User: The target is a KH domain-containing protein from Bdellovibrio, possibly just one domain of it: MSEQEKLDARETGKKILHSILHEMLDHAEKVCVEYSVGDRTTVYKVNCHPQSLGQLIGSKGKNIGGIRAVISAMMARKGIRAIIEIPYVAHNNTRMEFSE

The starting design is a 65-residue minibinder: SPDELDVDMLEGMLEIAEAAYRPAAEAEGTDGEDPSTMAGVFRRYVRILRRRLRRARRKLRRALQ

Predicted complex (target, then binder):
Amino acid sequence: MSEQEKLDARETGKKILHSILHEMLDHAEKVCVEYSVGDRTTVYKVNCHPQSLGQLIGSKGKNIGGIRAVISAMMARKGIRAIIEIPYVAHNNTRMEFSE
Amino acid sequence: SPDELDVDMLEGMLEIAEAAYRPAAEAEGTDGEDPSTMAGVFRRYVRILRRRLRRARRKLRRALQ
């Protein structure tokens, strides 16, 4: 698969992922999907309104787990290893500041 | 074309989500009515992808007229 075909697939994957999340999440206008291309991995970064994070993650992470499974499998069919990150969760180490 | 690629990838994603639904439903002993379960997640994802695929196919047909 050519590098141009991989570029097109990444862009299309971004658009489709954004479109799905836009339908799925409250505060849809705050949904943002970007990606970066690393040496061997494409990283899709998903942001949304903080009040929508629970919807995105789902009970025990099942919703985001399902999204990851479908996106990763489809991108693999295009010869692309892809992962999904939620930078809001990955960077937030201050949950302990909200300890009761 | 961009419209053809949209349809192709949505069809693939739908196929994957549909194939994942059954093992999740079996493992959980449910038909996915509860959206907090894996079966429920895949059931909802299938519904969204079907709607998006219908829109993408309509857009492609209009582009070919």

Where does it sit on the target?

Expert: Its two helices lie across a mostly helical site. Target residues Ile16, Ile20, Met24, Ile67, Val70, Ile71 and Met74 form a hydrophobic surface, bordered by the charges of Lys15, Glu23, Lys62, Arg77 and Lys78. All structures and changes in binding described here are computed predictions, with no measurement to confirm them.

User: What does D6Y do, near the start of the binder's first helix?

Expert: The modelled interface deteriorates. Binder Asp6 forms a salt bridge with target Lys15, whereas the tyrosine variant has no reliable placement on the target. Trading a negative charge for a bulky ring probably suits this lysine poorly. The starting design remains the reference, the best so far against which each mutation is compared.

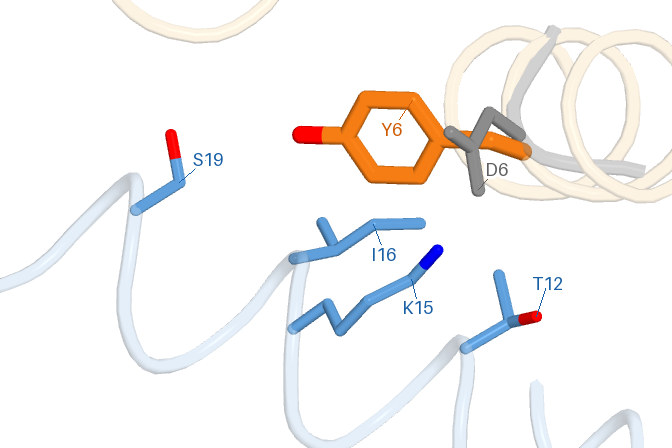
D6Y laid onto the earlier pose near target Thr12, Lys15, Ile16 and Ser19, with the old side chain gray, the new one orange and target residues blue. These views use one predicted model apiece and draw its polar contacts as dashes; the discussion ignores those that don't recur across predictions.

User: And L5F, one position earlier?

Expert: This also makes the modelled interface deteriorate. Binder Leu5 rests against target Asp8 and Thr12, and with phenylalanine the binding position becomes uncertain. A rigid aromatic ring may not fit where leucine does, so Leu5 stays.

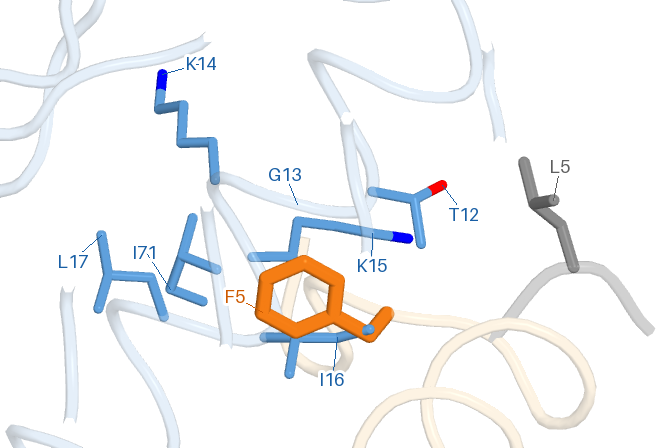
L5F laid onto the earlier pose, with target residues including Thr12, Lys15, Ile16 and Ile71.

User: How does D6E fare?

Expert: The modelled interface improves greatly, and this becomes the reference. The contacts do not explain the gain: the aspartate's salt bridge to target Lys15 gives way to a glutamate that only grazes Thr12, Lys15 and Ile16, and binder Arg52 loses its hydrogen bond to target Ser19. Unlike tyrosine, glutamate keeps the negative charge, and its extra length may let the helix settle more comfortably.

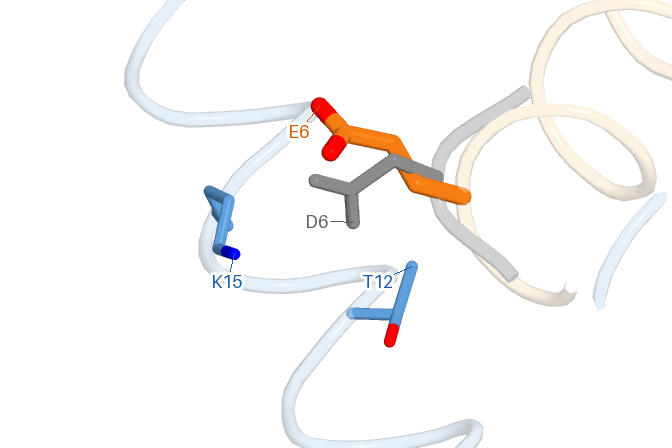
D6E beside target Thr12 and Lys15.

User: What about G12I, further along the first helix?

Expert: The modelled interface deteriorates sharply. Binder Gly12 just brushes target Met74 and Arg77, and the isoleucine variant cannot be placed with confidence. The helix may pass too close to the target here to admit a branched side chain, so glycine is kept.

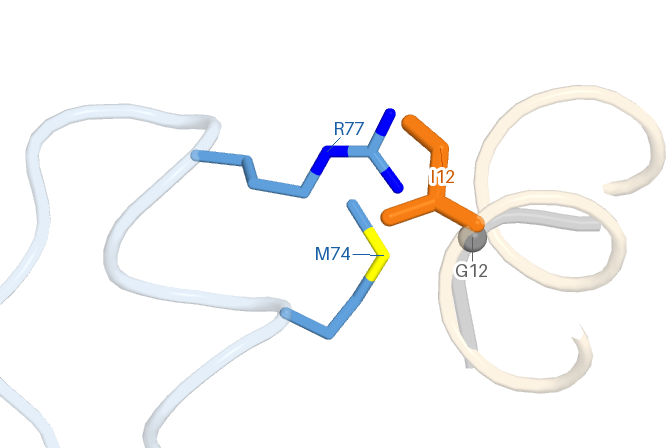
G12I laid onto the earlier pose beside target Met74 and Arg77.

User: What happens with R44W in the second helix?

Expert: It brings a large deterioration in the modelled interface. Binder Arg44 lies against target Met24 and hydrogen-bonds to its backbone, while tryptophan leaves the pose unresolved. The stiff ring probably cannot reproduce arginine's combination of a flexible stem for packing and a polar tip for bonding. The reference is unchanged.

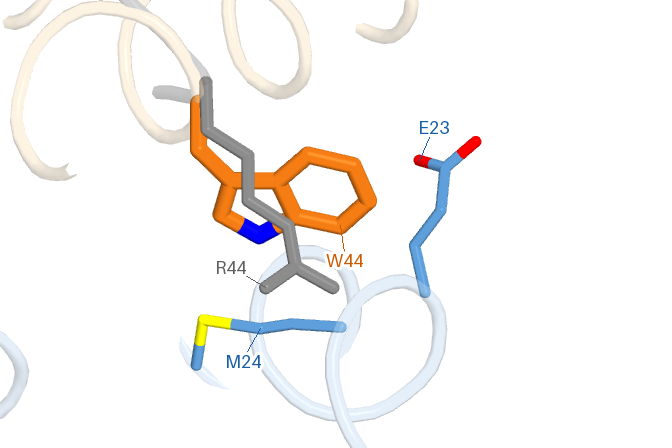
R44W laid onto the earlier pose near target Glu23 and Met24.

User: Next is M13G, in the first helix. What is the prediction?

Expert: The modelled interface deteriorates severely. Binder Met13 nestles among target Ile16, Val70, Ile71 and Met74, whereas glycine only skims Val70 and Met74. The binder's own Ile16 also loses its packing against target Val70 and Met74, although binder Tyr45 gains contact with target Ile20. Removing the side chain likely leaves a cavity in the hydrophobic center and loosens the helix, so methionine stays.

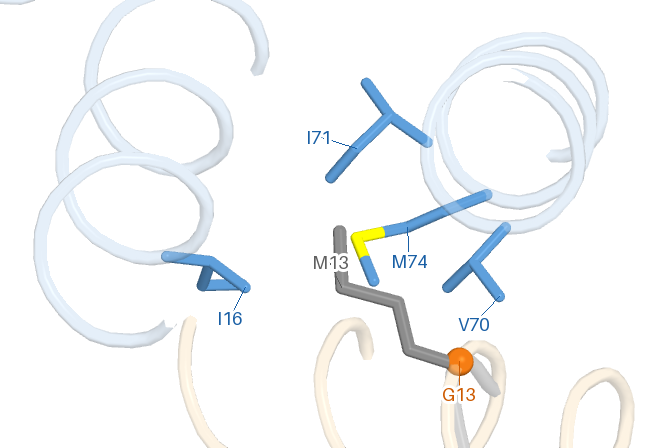
M13G among target Ile16, Val70, Ile71 and Met74.

User: How about E28Q, at the far end of that helix?

Expert: For the modelled interface, the result is a large deterioration. Binder Glu28 has no lasting contact with the target, yet the glutamine variant finds no dependable pose. Direct contacts cannot account for this. The lost charge may matter at a distance, perhaps through attraction to target Lys62, and the mutation is dropped.

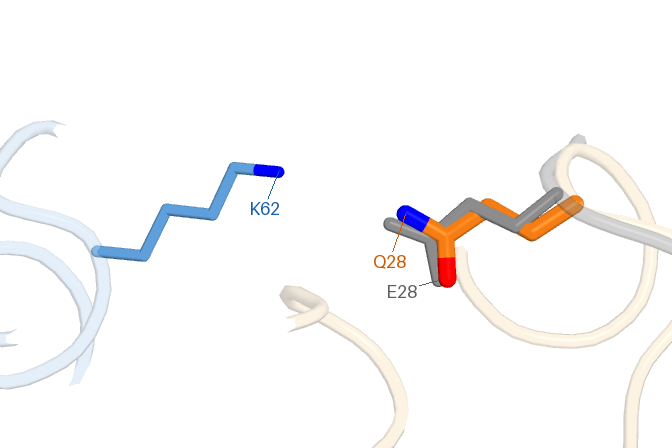
E28Q laid onto the earlier pose near target Lys62.

User: And E28R at the same position?

Expert: Again the modelled interface deteriorates heavily. Neither glutamate nor arginine holds a consistent contact with the target, but the binder shifts position. Both replacements remove a negative charge, which suggests that it helps orient the binder or stabilize its fold. Glu28 is retained.

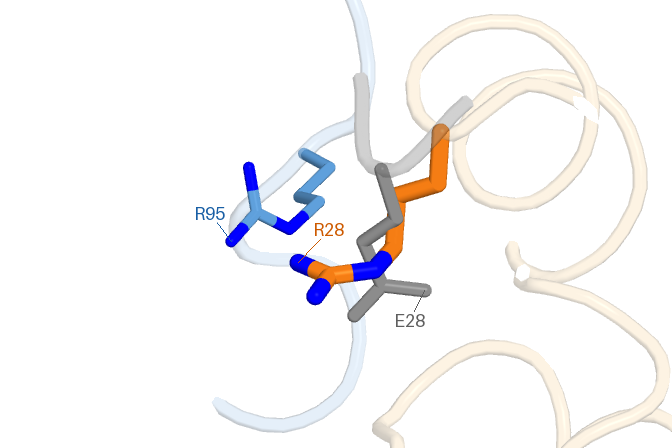
E28R with the old binder laid onto the new pose, near target Arg95.

User: What does V41I do in the second helix?

Expert: The modelled interface deteriorates by a wide margin, so valine remains. Binder Val41 and its isoleucine replacement both press against target Lys62 and Asn63, leaving no change of partners to explain the loss. One possibility is that the fit is too snug for an added methyl group.

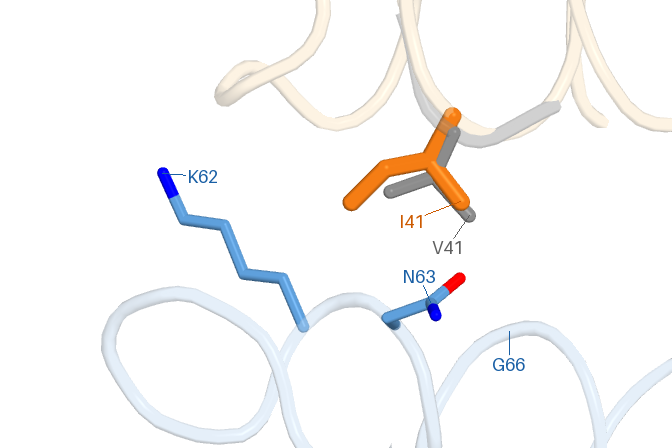
V41I beside target Lys62, Asn63 and Gly66.

User: And M38F, a helical turn earlier?

Expert: A steep deterioration of the modelled interface follows. Methionine and phenylalanine at binder position 38 both lean on target Lys62, and the variant even gains a salt bridge from binder Glu28 to that lysine. These contacts give no clear cause, though the ring may adapt less well than methionine's pliable chain. The reference keeps Met38.

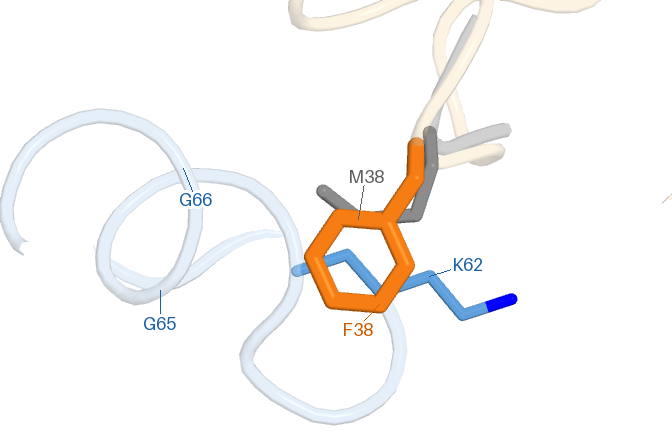
M38F near target Lys62, Gly65 and Gly66.

User: Back in the first helix, what comes of L5I?

Expert: The modelled interface deteriorates strongly. Binder Leu5 packs against target Asp8 and Thr12, but its isomer yields no trustworthy pose. Isoleucine branches closer to the backbone and is less favorable in a helix. Taken with the phenylalanine result, this suggests that leucine's particular shape matters, and it stays.

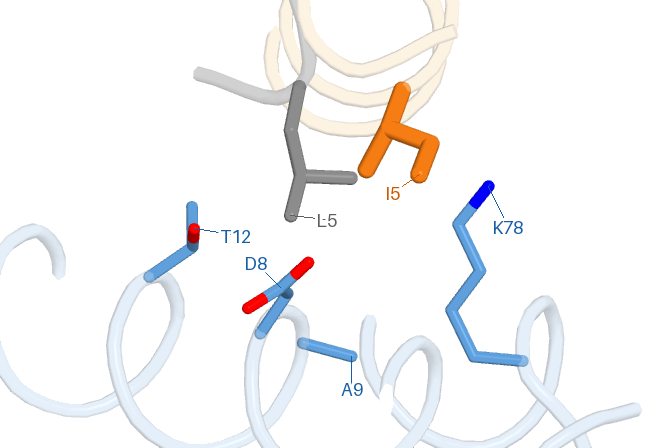
L5I near target Asp8, Ala9, Thr12 and Lys78.

User: What about the same swap at L10I?

Expert: Here too the modelled interface deteriorates greatly. Binder Leu10 meets target Ile16, and with isoleucine the arrangement of the complex is uncertain. Moving the branch may spoil that fit or the packing between the binder's helices, so leucine is preserved.

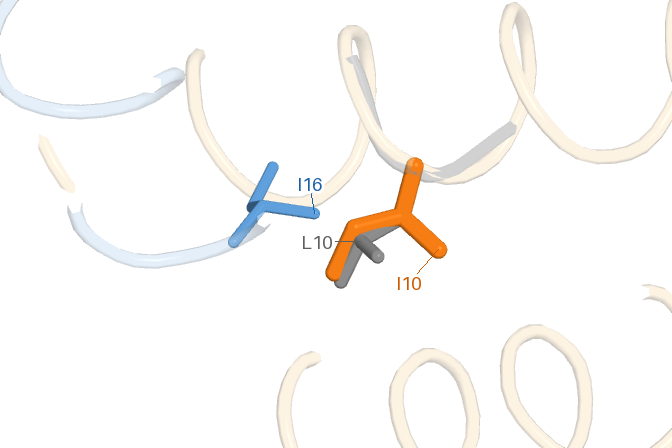
L10I laid onto the earlier pose beside target Ile16.

User: How does A20Q turn out, later in the first helix?

Expert: The modelled interface improves, and the reference now carries D6E/A20Q. Neither alanine nor glutamine at binder position 20 stays in touch with the target, so contacts offer no explanation. Glutamine is polar and comfortable in helices, and might act indirectly through the binder's own structure.

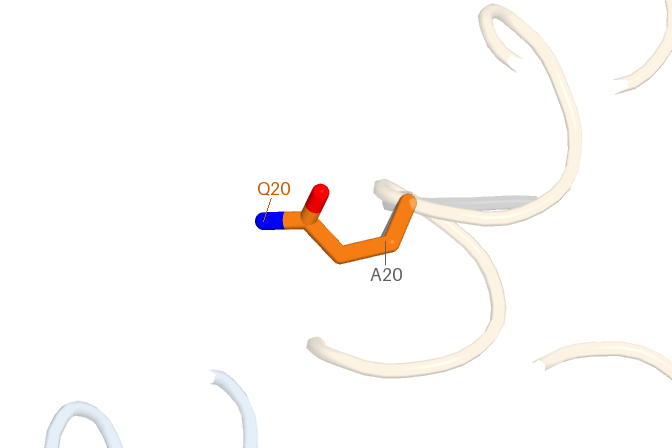
A20Q, with no target residue close enough to be drawn.

User: What is the effect of Y45F in the second helix?

Expert: The modelled interface is essentially unchanged, and the reference stands. In it, binder Tyr45 packs against target Met24, Gly66 and Ile67, and hydrogen-bonds to Asn63 and to the backbones of Asn63 and Ile67. Phenylalanine keeps the packing without those bonds. They seem to add little overall, perhaps because they only repay the cost of taking a hydroxyl group out of water.

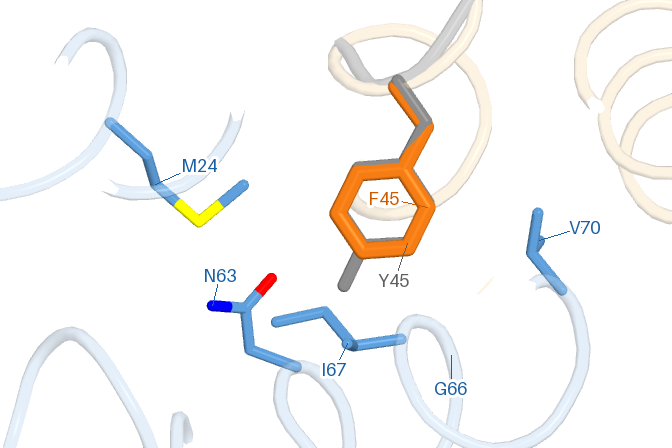
Y45F among target Met24, Asn63, Gly66, Ile67 and Val70.

User: And A17D, in the middle of the first helix?

Expert: The modelled interface deteriorates badly. Binder Ala17 lightly touches target Val70, and the aspartate variant has no convincing placement. A charge beside that hydrophobic residue would probably be costly to bury, and aspartate also supports helices less well than alanine, which is kept.

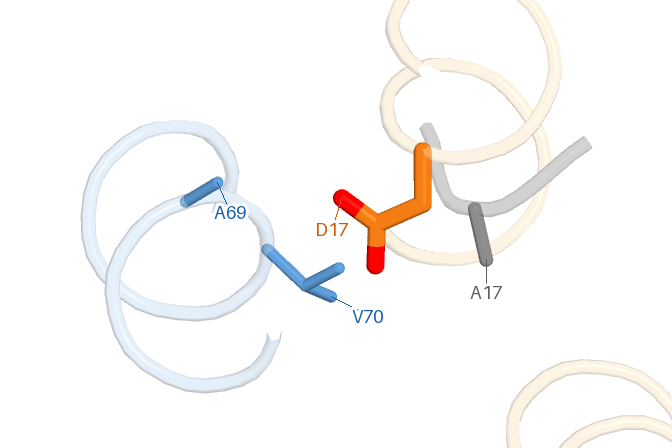
A17D laid onto the earlier pose near target Ala69 and Val70.

User: What does Y45L do?

Expert: With leucine the modelled interface improves, making this the reference. Binder Leu45 retains the packing against target Gly66 and Ile67, but gives up tyrosine's hydrogen bonds and its contact with Met24. Elsewhere, binder Glu6 gains packing against target Lys15. Since removing only the hydroxyl makes no real difference, the benefit plausibly comes from replacing the ring with a smaller aliphatic group that lets the helices seat better.

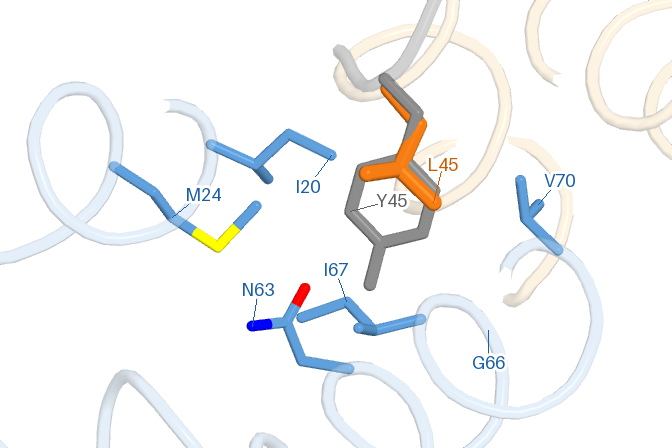
Y45L among target Ile20, Met24, Asn63, Gly66, Ile67 and Val70.

User: Which design is best overall?

Expert: The one carrying D6E/A20Q/Y45L, whose modelled interface is greatly improved over the start and is predicted with confidence: SPDELEVDMLEGMLEIAEAQYRPAAEAEGTDGEDPSTMAGVFRRLVRILRRRLRRARRKLRRALQ

In this complex, binder Glu6 forms a salt bridge with target Lys15 and packs against both Lys15 and Ile16. Binder Lys59 also lies near target Lys15, a possible source of repulsion that no round tests.

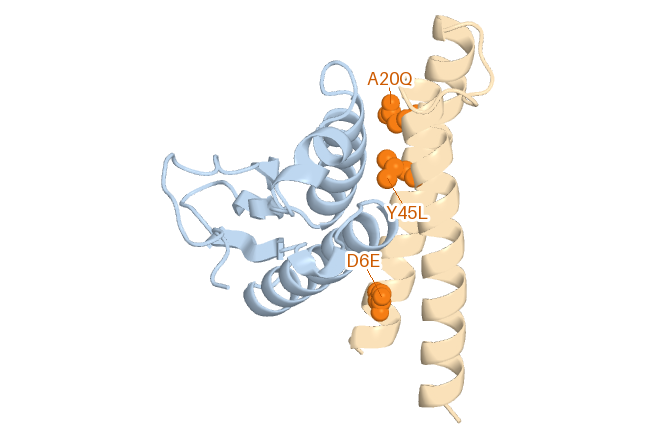
The whole final complex, with the target pale blue, the binder pale orange and the side chains that differ from the start as orange spheres.

User: So what does this target want from a binder?

Expert: The predictions favor a closely fitted hydrophobic center. Binder Met13 fills the space among target Ile16, Val70, Ile71 and Met74, flanked by leucines at binder positions 5 and 10. On the second helix, they favor flexible Met38, compact Val41, and leucine over an aromatic ring at position 45. Binder Met9, Ile16, Phe42, Ile48 and Leu49 add further packing, though none is varied.

At the rim, they favor glutamate at binder position 6 beside target Lys15, and Arg44 for the backbone of target Met24. Untested salt bridges join binder Asp8 to target Lys78, binder Glu15 to target Arg77, and binder Arg51 and Arg52 to target Glu23. Away from direct contact, Gln20 and Glu28 are preferred in the binder for less certain reasons.

The predictions argue against stripping the side chain from binder position 13, adding bulk at 12 or 41, placing aspartate at 17, or removing the negative charge at 28. They also disfavor the aromatic rings tried at 5, 6, 38 and 44, and isoleucine at 5 or 10, where even an isomer of leucine is a poor substitute.